The target was a xylose isomerase-like TIM barrel domain-containing protein from Gammaproteobacteria. Its binding site spanned strands, helices and loops, with aromatic and aliphatic side chains lying among polar and charged ones.

Target sequence: MESVNRPAFIPRTVARISRERNMSERLLALASGVHDGNPPEVSPPDMVRIAADAGYNSVGLWVAPGNNWHRNTAGEVAAALQERGLVAIDVEVIWLQPGGKPDPLHHQIIALGGEVGAKNCLIVSSEPDRGVTKHLYEDLCIHAERAGMRACLEYMAITEVKTLDDALDVVNAVDHPAGGILVDPFHHERVGHEPEKIREIPERWLSYAQLCDMPERGVITDADAYFADAIDGRLAPGEGSGSVAAMTRALPVDLPISLEIRSRYYRERYPDHVERARVILERTRAFFADLYADTDTQ

The starting design, an 80-residue minibinder: SFLRKLIEEYEEFFEKMEENLEEILEEIEEFIENVEDSEDAEEAEEEAEDAIQDLEDELFAIKYNMQFYRYLQRFLRKQE

Co-folded model of the target and the binder:
């Protein structure tokens, strides 16, 4: 919405020249989760440089005020994005906690996202009262809209918004223009959803999605195994056992995608950050080429 | 366990935050000791503003990481 609603539309000739990087090419982002550590070893400006050098047109940003986002960091990130011609697909994570109040930390994450021109902020909720989650989510939508972003709610088995139906309940009830639902194939698989259930999401709620594969199919009930796979065991699309091809077909073909490929295998096999990011991008492009081959003959 | 390892990483983070707060306190003490040597009120105000920002940054860093720590502890408790 924001990019297509700009008052000054790019002239047709200039738009064609930059189309592959900004307008006609699907946004593919290096997500913050390909780095390691807490705090991450990779600075936010270096995330931008790694994504650019590896050939991405977008980057996801883990925004941690005061941790590795100091008072000058947003300016440095914005400058790096502009210099390299990249878009910040999102800022993450806004994690609603039990206890029921709007949180200045979450508003600061949104403000920093606006400063760097991010398109989305990622929201999850561990608040057990669904009515409180709806109230807090509405507050986040209002702030996100003012900052030029969509407020995308992610469902995960390990939070209080567990299923797609839970996320739809919240987002539909609030019904804010900035609202959205974030699909992560890992979490969709872990709640036992069929891939086709993604088609139940009204298109107006789809601003972007995440993509990865996983070593095991289905529900994981052991918490240690769940976190080990979610944080260390993800794979590039097509490399694992997940229903990732079917889930991807259920999403709009041009939907922006963030590659949240948290992988010990990739970290150990490709210790250089740029090489790791490049290999992941190449394998994802091969996955898309194979997936869309029948529809792309012309 | 994997959850225990994650919790230990957050505990190490909080130990580092404690060290950072001590450094900020030392900087503030040095500022106070040298304030009468400052030749320019504008310079003194800038140093005070920097110290305030450093404290605010540390508070947000603590709060940001506390949300993950409490979350992980909740899962560890459920394993009982």
């Amino acid at each position: 919405m924001e990019s297509v609603n700009r008052p000054a539309f790019i002239p047709r000739t200039v738009a064609r020249i930059s189309r592959e990087r900004n307008m006609s090419e699907r946004l593919l982002a290096l997500a913050s989760g390909v780095h390691d550590g807490n705090p991450p070893e990779v600075s936010p400006p270096d995330m931008v440089r790694i994504a650019a050098d590896a050939g991405y047109n977008s980057v996801g940003l883990w925004v941690a005020p005061g941790n590795n986002w100091h008072r000058n960091t947003a300016g440095e990130v914005a400058a790096a994005l502009q210099e390299r011609g990249l878009v910040a697909i999102d800022v993450e994570v806004i994690w609603l906690q039990p206890g029921g109040k709007p949180d200045p930390l979450h508003h600061q994450i949104i403000a920093l996202g606006g400063e760097v021109g991010a398109k989305n902020c990622l929201i999850v909720s561990s608040e057990p009262d669904r009515g409180v989650t709806k109230h807090l989510y509405e507050d986040l939508c209002i702030h996100a809209e003012r900052a030029g972003m969509r407020a995308c709610l992610e469902y995960m088995a390990i939070t209080e918004v567990k299923t797609l139906d839970d996320a739809l309940d919240v987002v539909n009830a609030v019904d804010h223009p900035a609202g959205g639902i974030l699909v992560d194939p890992f979490h969709h698989e872990r709640v036992g959803h069929e891939p086709e259930k993604i088609r139940e999401i009204p298109e107006r709620w789809l601003s972007y999605a995440q993509l990865c594969d996983m070593p095991e199919r289905g529900v994981i009930t052991d918490a240690d195994a769940y976190f080990a796979d979610a944080i260390d065991g993800r794979l590039a699309p097509g490399e694992g056992s997940g229903s990732v091809a079917a889930m991807t077909r259920a999403l709009p073909v041009d939907l922006p995608i963030s590659l949240e490929i948290r992988s010990r295998y990739y970290r150990e096999r490709y210790p250089d950050h740029v090489e790791r990011a490049r290999v992941i991008l190449e394998r994802t492009r091969a996955f898309f080429a194979d997936l869309y081959a029948d529809t792309d003959t012309q | 366990s994997f959850l225990r390892k994650l919790i230990e990483e957050y505990e190490e983070f909080f130990e580092k935050m404690e060290e950072n707060l001590e450094e900020i306190l030392e900087e503030i003490e040095e500022f106070i000791e040298n304030v009468e040597d400052s030749e320019d009120a504008e310079e003194a105000e800038e140093e005070a503003e920097d110290a305030i920002q450093d404290l605010e940054d540390e508070l947000f860093a603590i709060k940001y990481n506390m949300q993950f720590y409490r979350y992980l502890q909740r899962f560890l408790r459920k394993q009982e």

The binder met the site with two helices. Helix 1 touched the target's Phe227 and Ile231, while helix 2 ran from the target's Arg71 past Leu105 and Trp95 to Ala223. Each variant was compared with the baseline, meaning the best design up to that point. All structures and changes in binding described here were computed, not measured.

The first variant, Q79W, put a bulky tryptophan near the end of helix 2, where the binder's Gln79 had rested against the target's Ala223. The predicted effect was strongly negative. The binder could no longer be placed reliably on the target, leaving no contacts to explain why. The large ring may have been hard to accommodate.

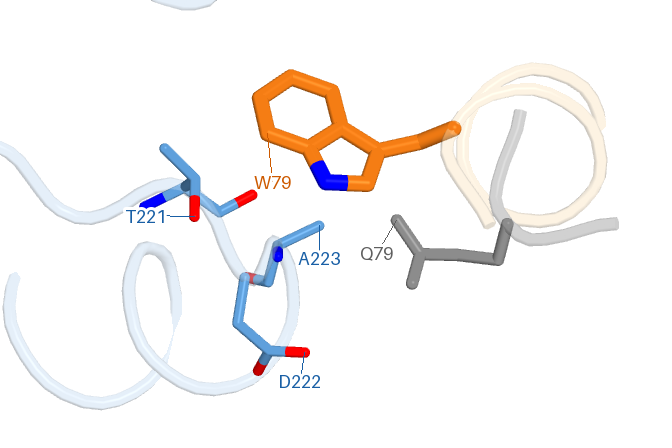
Q79W laid onto the earlier design's pose, with the old side chain in gray, the new one in orange and the target's Thr221, Asp222 and Ala223 in blue. The close-ups each come from a single predicted structure, whose polar contacts are dashed; the text counts only contacts that most of the models share.

E12D shortened an acidic side chain on helix 1 by one carbon. The binder's Glu12 had made no consistent contact with the target. The predicted effect was positive, and the variant became the baseline. Asp12 made no consistent contact either, though elsewhere the binder's Phe68 reached the target's Trp62 and the binder's Tyr64 left the target's Val63. These distant shifts did not clearly explain the gain.

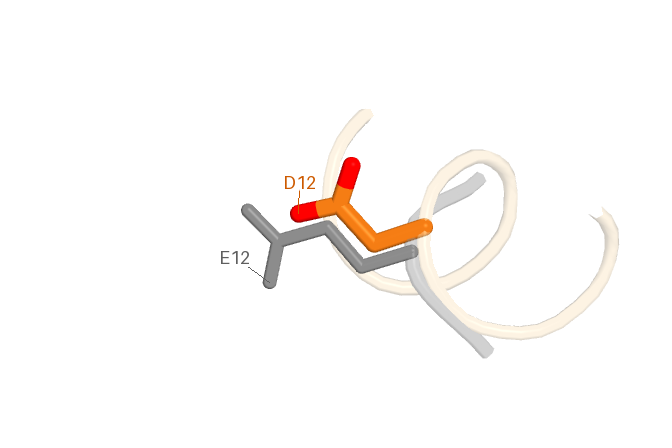
E12D, with no target residue near enough to be drawn.

On helix 2, the binder's Tyr71 lay against the target's Trp95, Ile158 and Phe227 and hydrogen-bonded to the Ile158 backbone. Swapping it for lysine, Y71K, had a large negative effect on predicted binding. No dependable binding arrangement emerged. A likely reason was the cost of pulling a charged amine out of water and into such nonpolar surroundings.

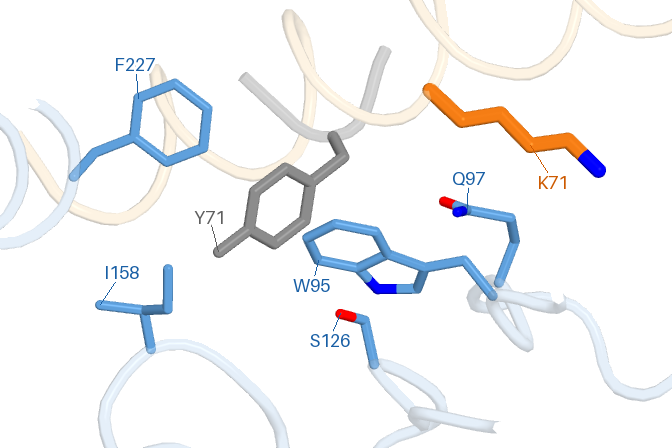
Y71K beside the target's Trp95, Ile158 and Phe227.

F2Y added a hydroxyl to the binder's Phe2, at the start of helix 1, whose ring touched the target's Phe227, Ala228, Ile231 and Asp232. Here the predicted effect was positive, and the mutation joined E12D in the baseline. Tyr2 kept those contacts and hydrogen-bonded to Asp232. It also touched the target's Asp224 and bonded to it through the binder backbone. Tyrosine probably suited this mixed patch by offering a ring to the nonpolar residues and a donor to the carboxylate.

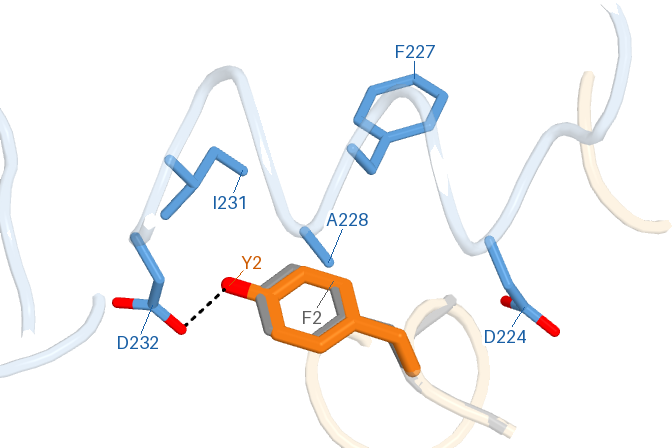
F2Y among the target's Asp224, Phe227, Ala228, Ile231 and Asp232.

Y71I returned to the binder's Tyr71, still in contact with the target's Trp95, Ile158 and Phe227, and substituted a smaller, branched side chain. The prediction came out positive, so this mutation was carried forward too. Ile71 touched only Trp95, and the hydrogen bond to Ile158 was gone. Elsewhere, the binder's Ser1 gained a hydrogen bond to the target's Asp224 and the binder's Asp50 a salt bridge with the target's Arg71, although the binder's Lys5 came near the target's like-charged Arg264. Taken with the lysine result, this suggested that position 71 needed nonpolar character more than a ring or a hydroxyl.

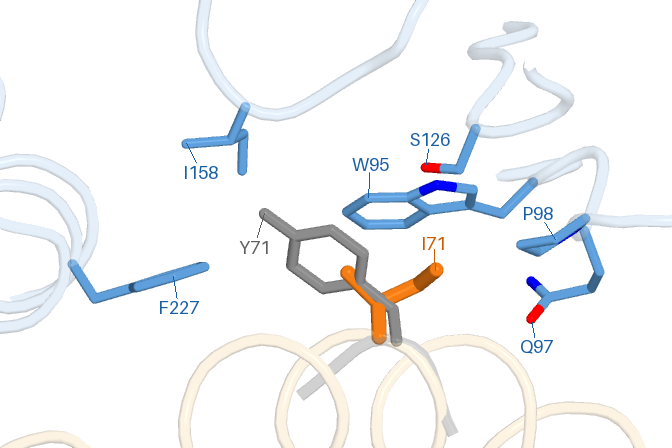
Y71I with the target's Trp95, Gln97, Pro98, Ile158 and Phe227.

D40E lengthened the binder's Asp40, a loop residue with no lasting contact on the target. Its predicted effect was sharply negative. The modelled binder had no well-defined position, and the interface offered no explanation. Even a mutation that preserved charge outside the contact surface could matter greatly.

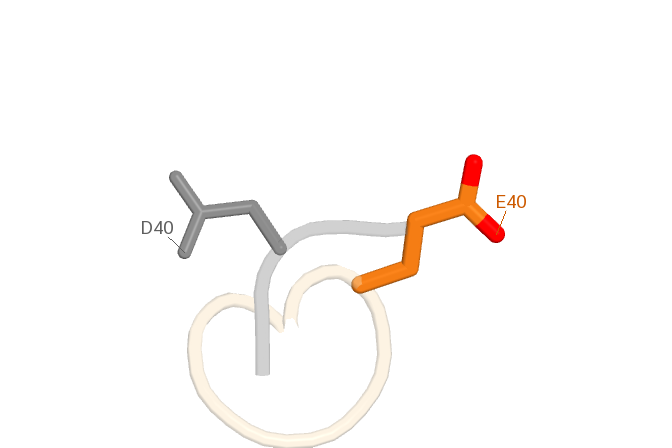
D40E, with no target residue within drawing range.

Y2F removed the hydroxyl from the binder's Tyr2, which hydrogen-bonded to the target's Asp232, this time with Ile71 in place. The effect on predicted binding was negative. Phe2 retained the ring's contacts and the backbone bond to the target's Asp224, but lost the bond to Asp232. Other contacts shifted too, with the binder's Leu6 and Glu9 losing interactions with the target's Asn38. Tyrosine had now been preferred in two backgrounds, supporting the idea that its hydroxyl contributed.

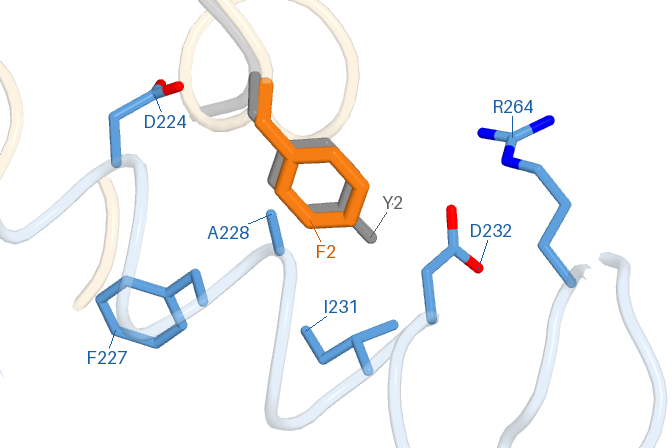
Y2F near the target's Asp224, Phe227, Ile231, Asp232 and Arg264.

The binder's Leu72, on helix 2, leaned on the target's Phe227. L72R replaced it with a long, positively charged side chain, and the predicted effect was heavily negative. No convincing complex formed in the prediction. Arginine can stack on aromatic rings, but here it apparently could not stand in for leucine's hydrophobic contact.

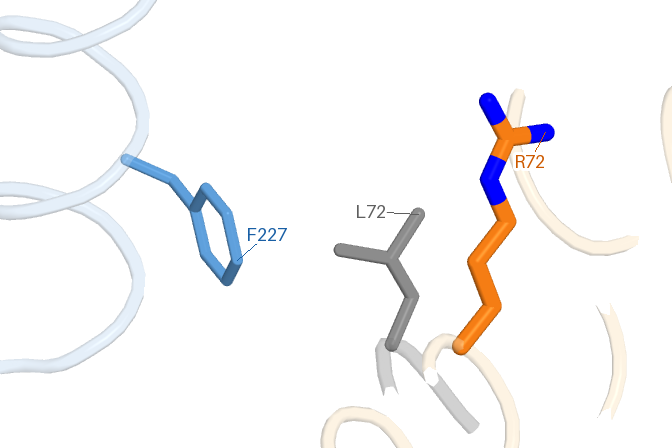
L72R next to the target's Phe227.

Y64W enlarged the binder's Tyr64 on helix 2. That tyrosine nestled among the target's Trp62, Val63, Ala64, Glu92 and Ile109, hydrogen-bonding to the target backbone at Val63, Glu92 and Val93. The mutation had a negative predicted effect. Trp64 still touched Trp62, Val63 and Ala64 and now lay against the target's Val93 and Leu105, but it lost Glu92 and Ile109 and kept only the hydrogen bond to Val63. The larger ring probably could not reproduce tyrosine's fit to the backbone polar groups.

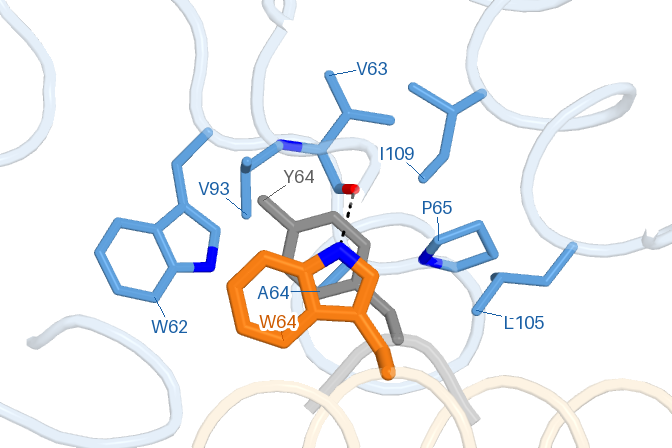
Y64W among the target's Trp62, Val63, Ala64, Val93, Leu105 and Ile109.

One helical turn along, the binder's Phe68 contacted the target's Trp62, Val93 and Trp95. F68M exchanged its ring for a flexible nonpolar chain, with a negative effect on computed binding. Met68 reached only Trp95, and the binder's Leu6 and Glu9 let go of the target's Asn38. A broad, rigid ring seemed better able to span the two tryptophans.

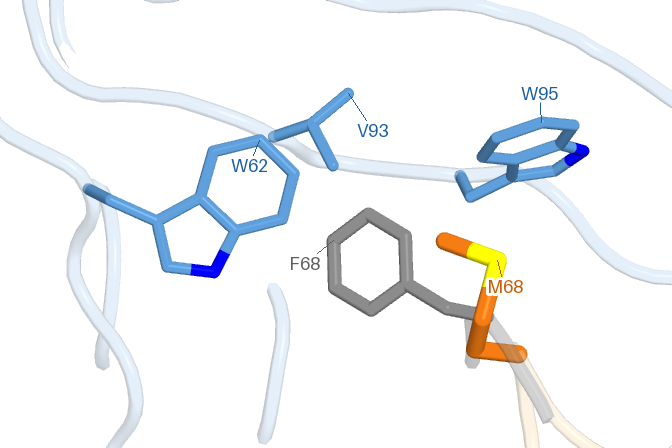
F68M facing the target's Trp62, Val93 and Trp95.

L72K placed a lysine where the binder's Leu72 met the target's Phe227. The predicted effect was negative by a wide margin. As with arginine, the binder's placement became uncertain, which suggested that this spot tolerated positive charge poorly.

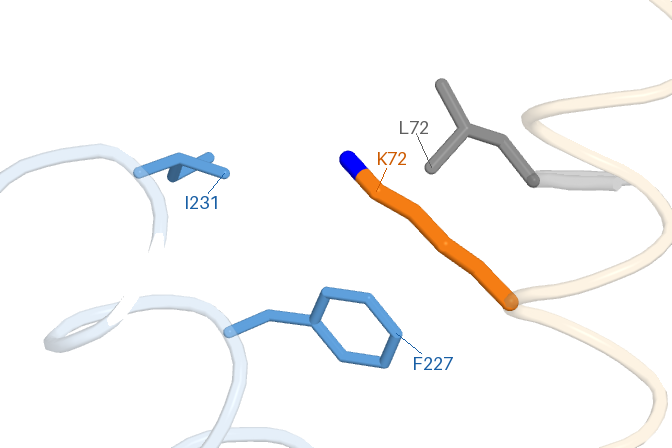
L72K alongside the target's Phe227 and Ile231.

L72F put an aromatic ring in place of the same leucine, against the target's Phe227. The predicted effect was essentially neutral, and the baseline kept Leu72. Phe72 maintained the Phe227 contact without adding others. Either side chain appeared to supply enough nonpolar surface.

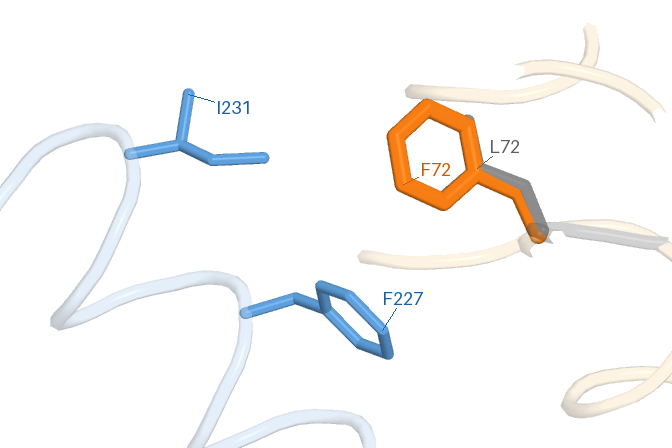
L72F with the target's Phe227 and Ile231.

Q67K altered a polar residue on helix 2. The binder's Gln67 hydrogen-bonded to the target's His106 and to the target backbone at Val93 and Trp95. It also touched the target's Trp95 and Leu105, and its own backbone bonded to the target's Gln97. The prediction was strongly negative. Lys67 kept the His106 bond, touched Gln97 and formed a salt bridge with the target's Asp103, but the backbone bonds vanished. Glutamine's amide both donates and accepts hydrogen bonds, whereas lysine's amine only donates, and the salt bridge presumably could not repay the lost network.

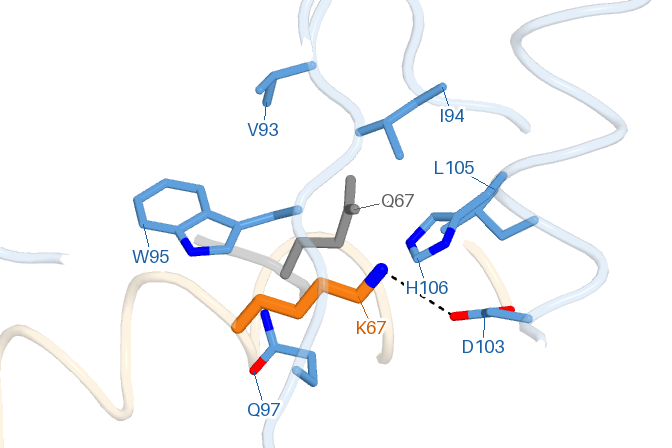
Q67K amid the target's Val93, Trp95, Gln97, Asp103, Leu105 and His106.

Y2K replaced the binder's Tyr2, whose ring lay on the target's Phe227, Ala228 and Ile231 while its hydroxyl engaged Asp232. A large negative predicted effect followed, with no trustworthy bound structure. Although lysine could in principle pair with the nearby aspartates, this patch seemed to depend on the packing a ring provided.

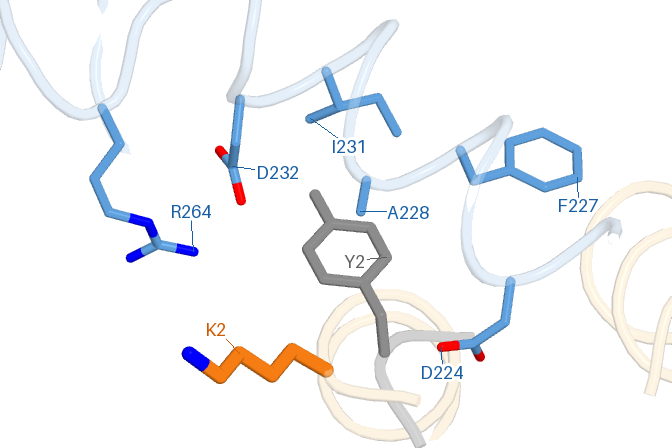
Y2K laid onto the earlier design's pose, near the target's Asp224, Phe227, Ile231 and Asp232.

L72A trimmed the binder's Leu72, the neighbor of the target's Phe227, to a methyl side chain. The effect on modelled binding was strongly negative. Ala72 made no persistent target contact, and the binder's Leu6 and Glu9 again lost the target's Asn38. Avoiding charge was apparently not enough at position 72, which also seemed to need the bulk to reach Phe227.

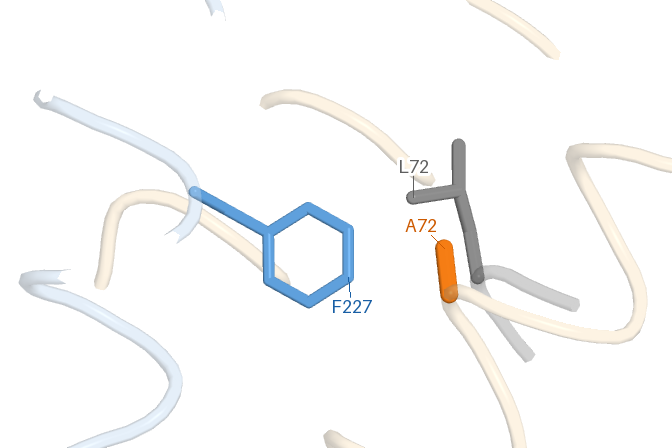
L72A opposite the target's Phe227.

D54I made an acidic position on helix 2 hydrophobic. The binder's Asp54 had paired with the target's Arg71 in the starting design, but had no regular partner on the target in the baseline. The predicted effect was negative. Ile54 found no partner either, while the binder's Asp57 lost its bond to the Arg71 backbone and the binder's Phe60 left the target's Trp69. The mutation may have indirectly changed how this stretch of helix sat.

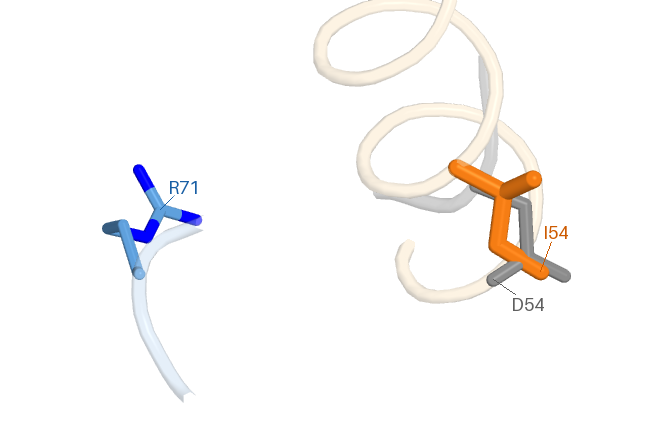
D54I near the target's Arg71.

The best design overall was F2Y+E12D+Y71I. Its predicted binding was far better than that of the starting design, and its interface was modelled with confidence.

Final sequence: SYLRKLIEEYEDFFEKMEENLEEILEEIEEFIENVEDSEDAEEAEEEAEDAIQDLEDELFAIKYNMQFYRILQRFLRKQE

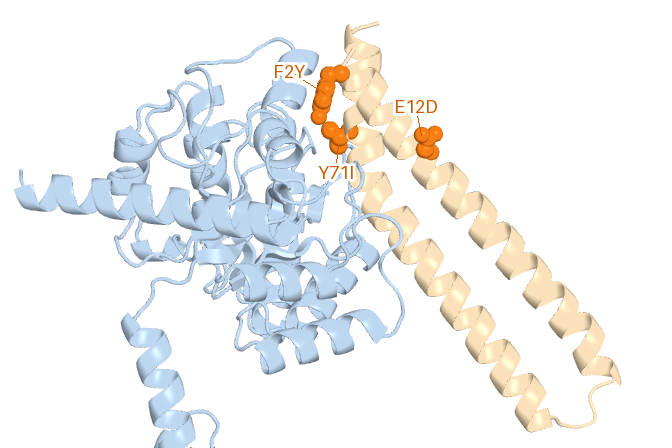
The final complex, with the target in pale blue, the binder in pale orange and the side chains of F2Y+E12D+Y71I as orange spheres.

Against this target, the predictions favored hydrophobic packing combined with well-placed hydrogen bonds. On helix 1, that meant tyrosine at binder position 2, covering the target's Phe227 and Ile231 while bonding to Asp232. On helix 2, it meant the binder's Tyr64 and Gln67 to engage the target's backbone, and the binder's Phe68 to bridge the target's Trp62 and Trp95. Binder position 71 did best with isoleucine against the target's Trp95, and position 72 with a sizable nonpolar residue, leucine or phenylalanine, against the target's Phe227.

The predictions disfavored positive charge at binder positions 2, 67, 71 and 72, alanine at 72, methionine at 68, and tryptophan at 64 or 79. They also preferred aspartate to the alternatives tried at positions 12, 40 and 54, for reasons that direct contacts did not reveal.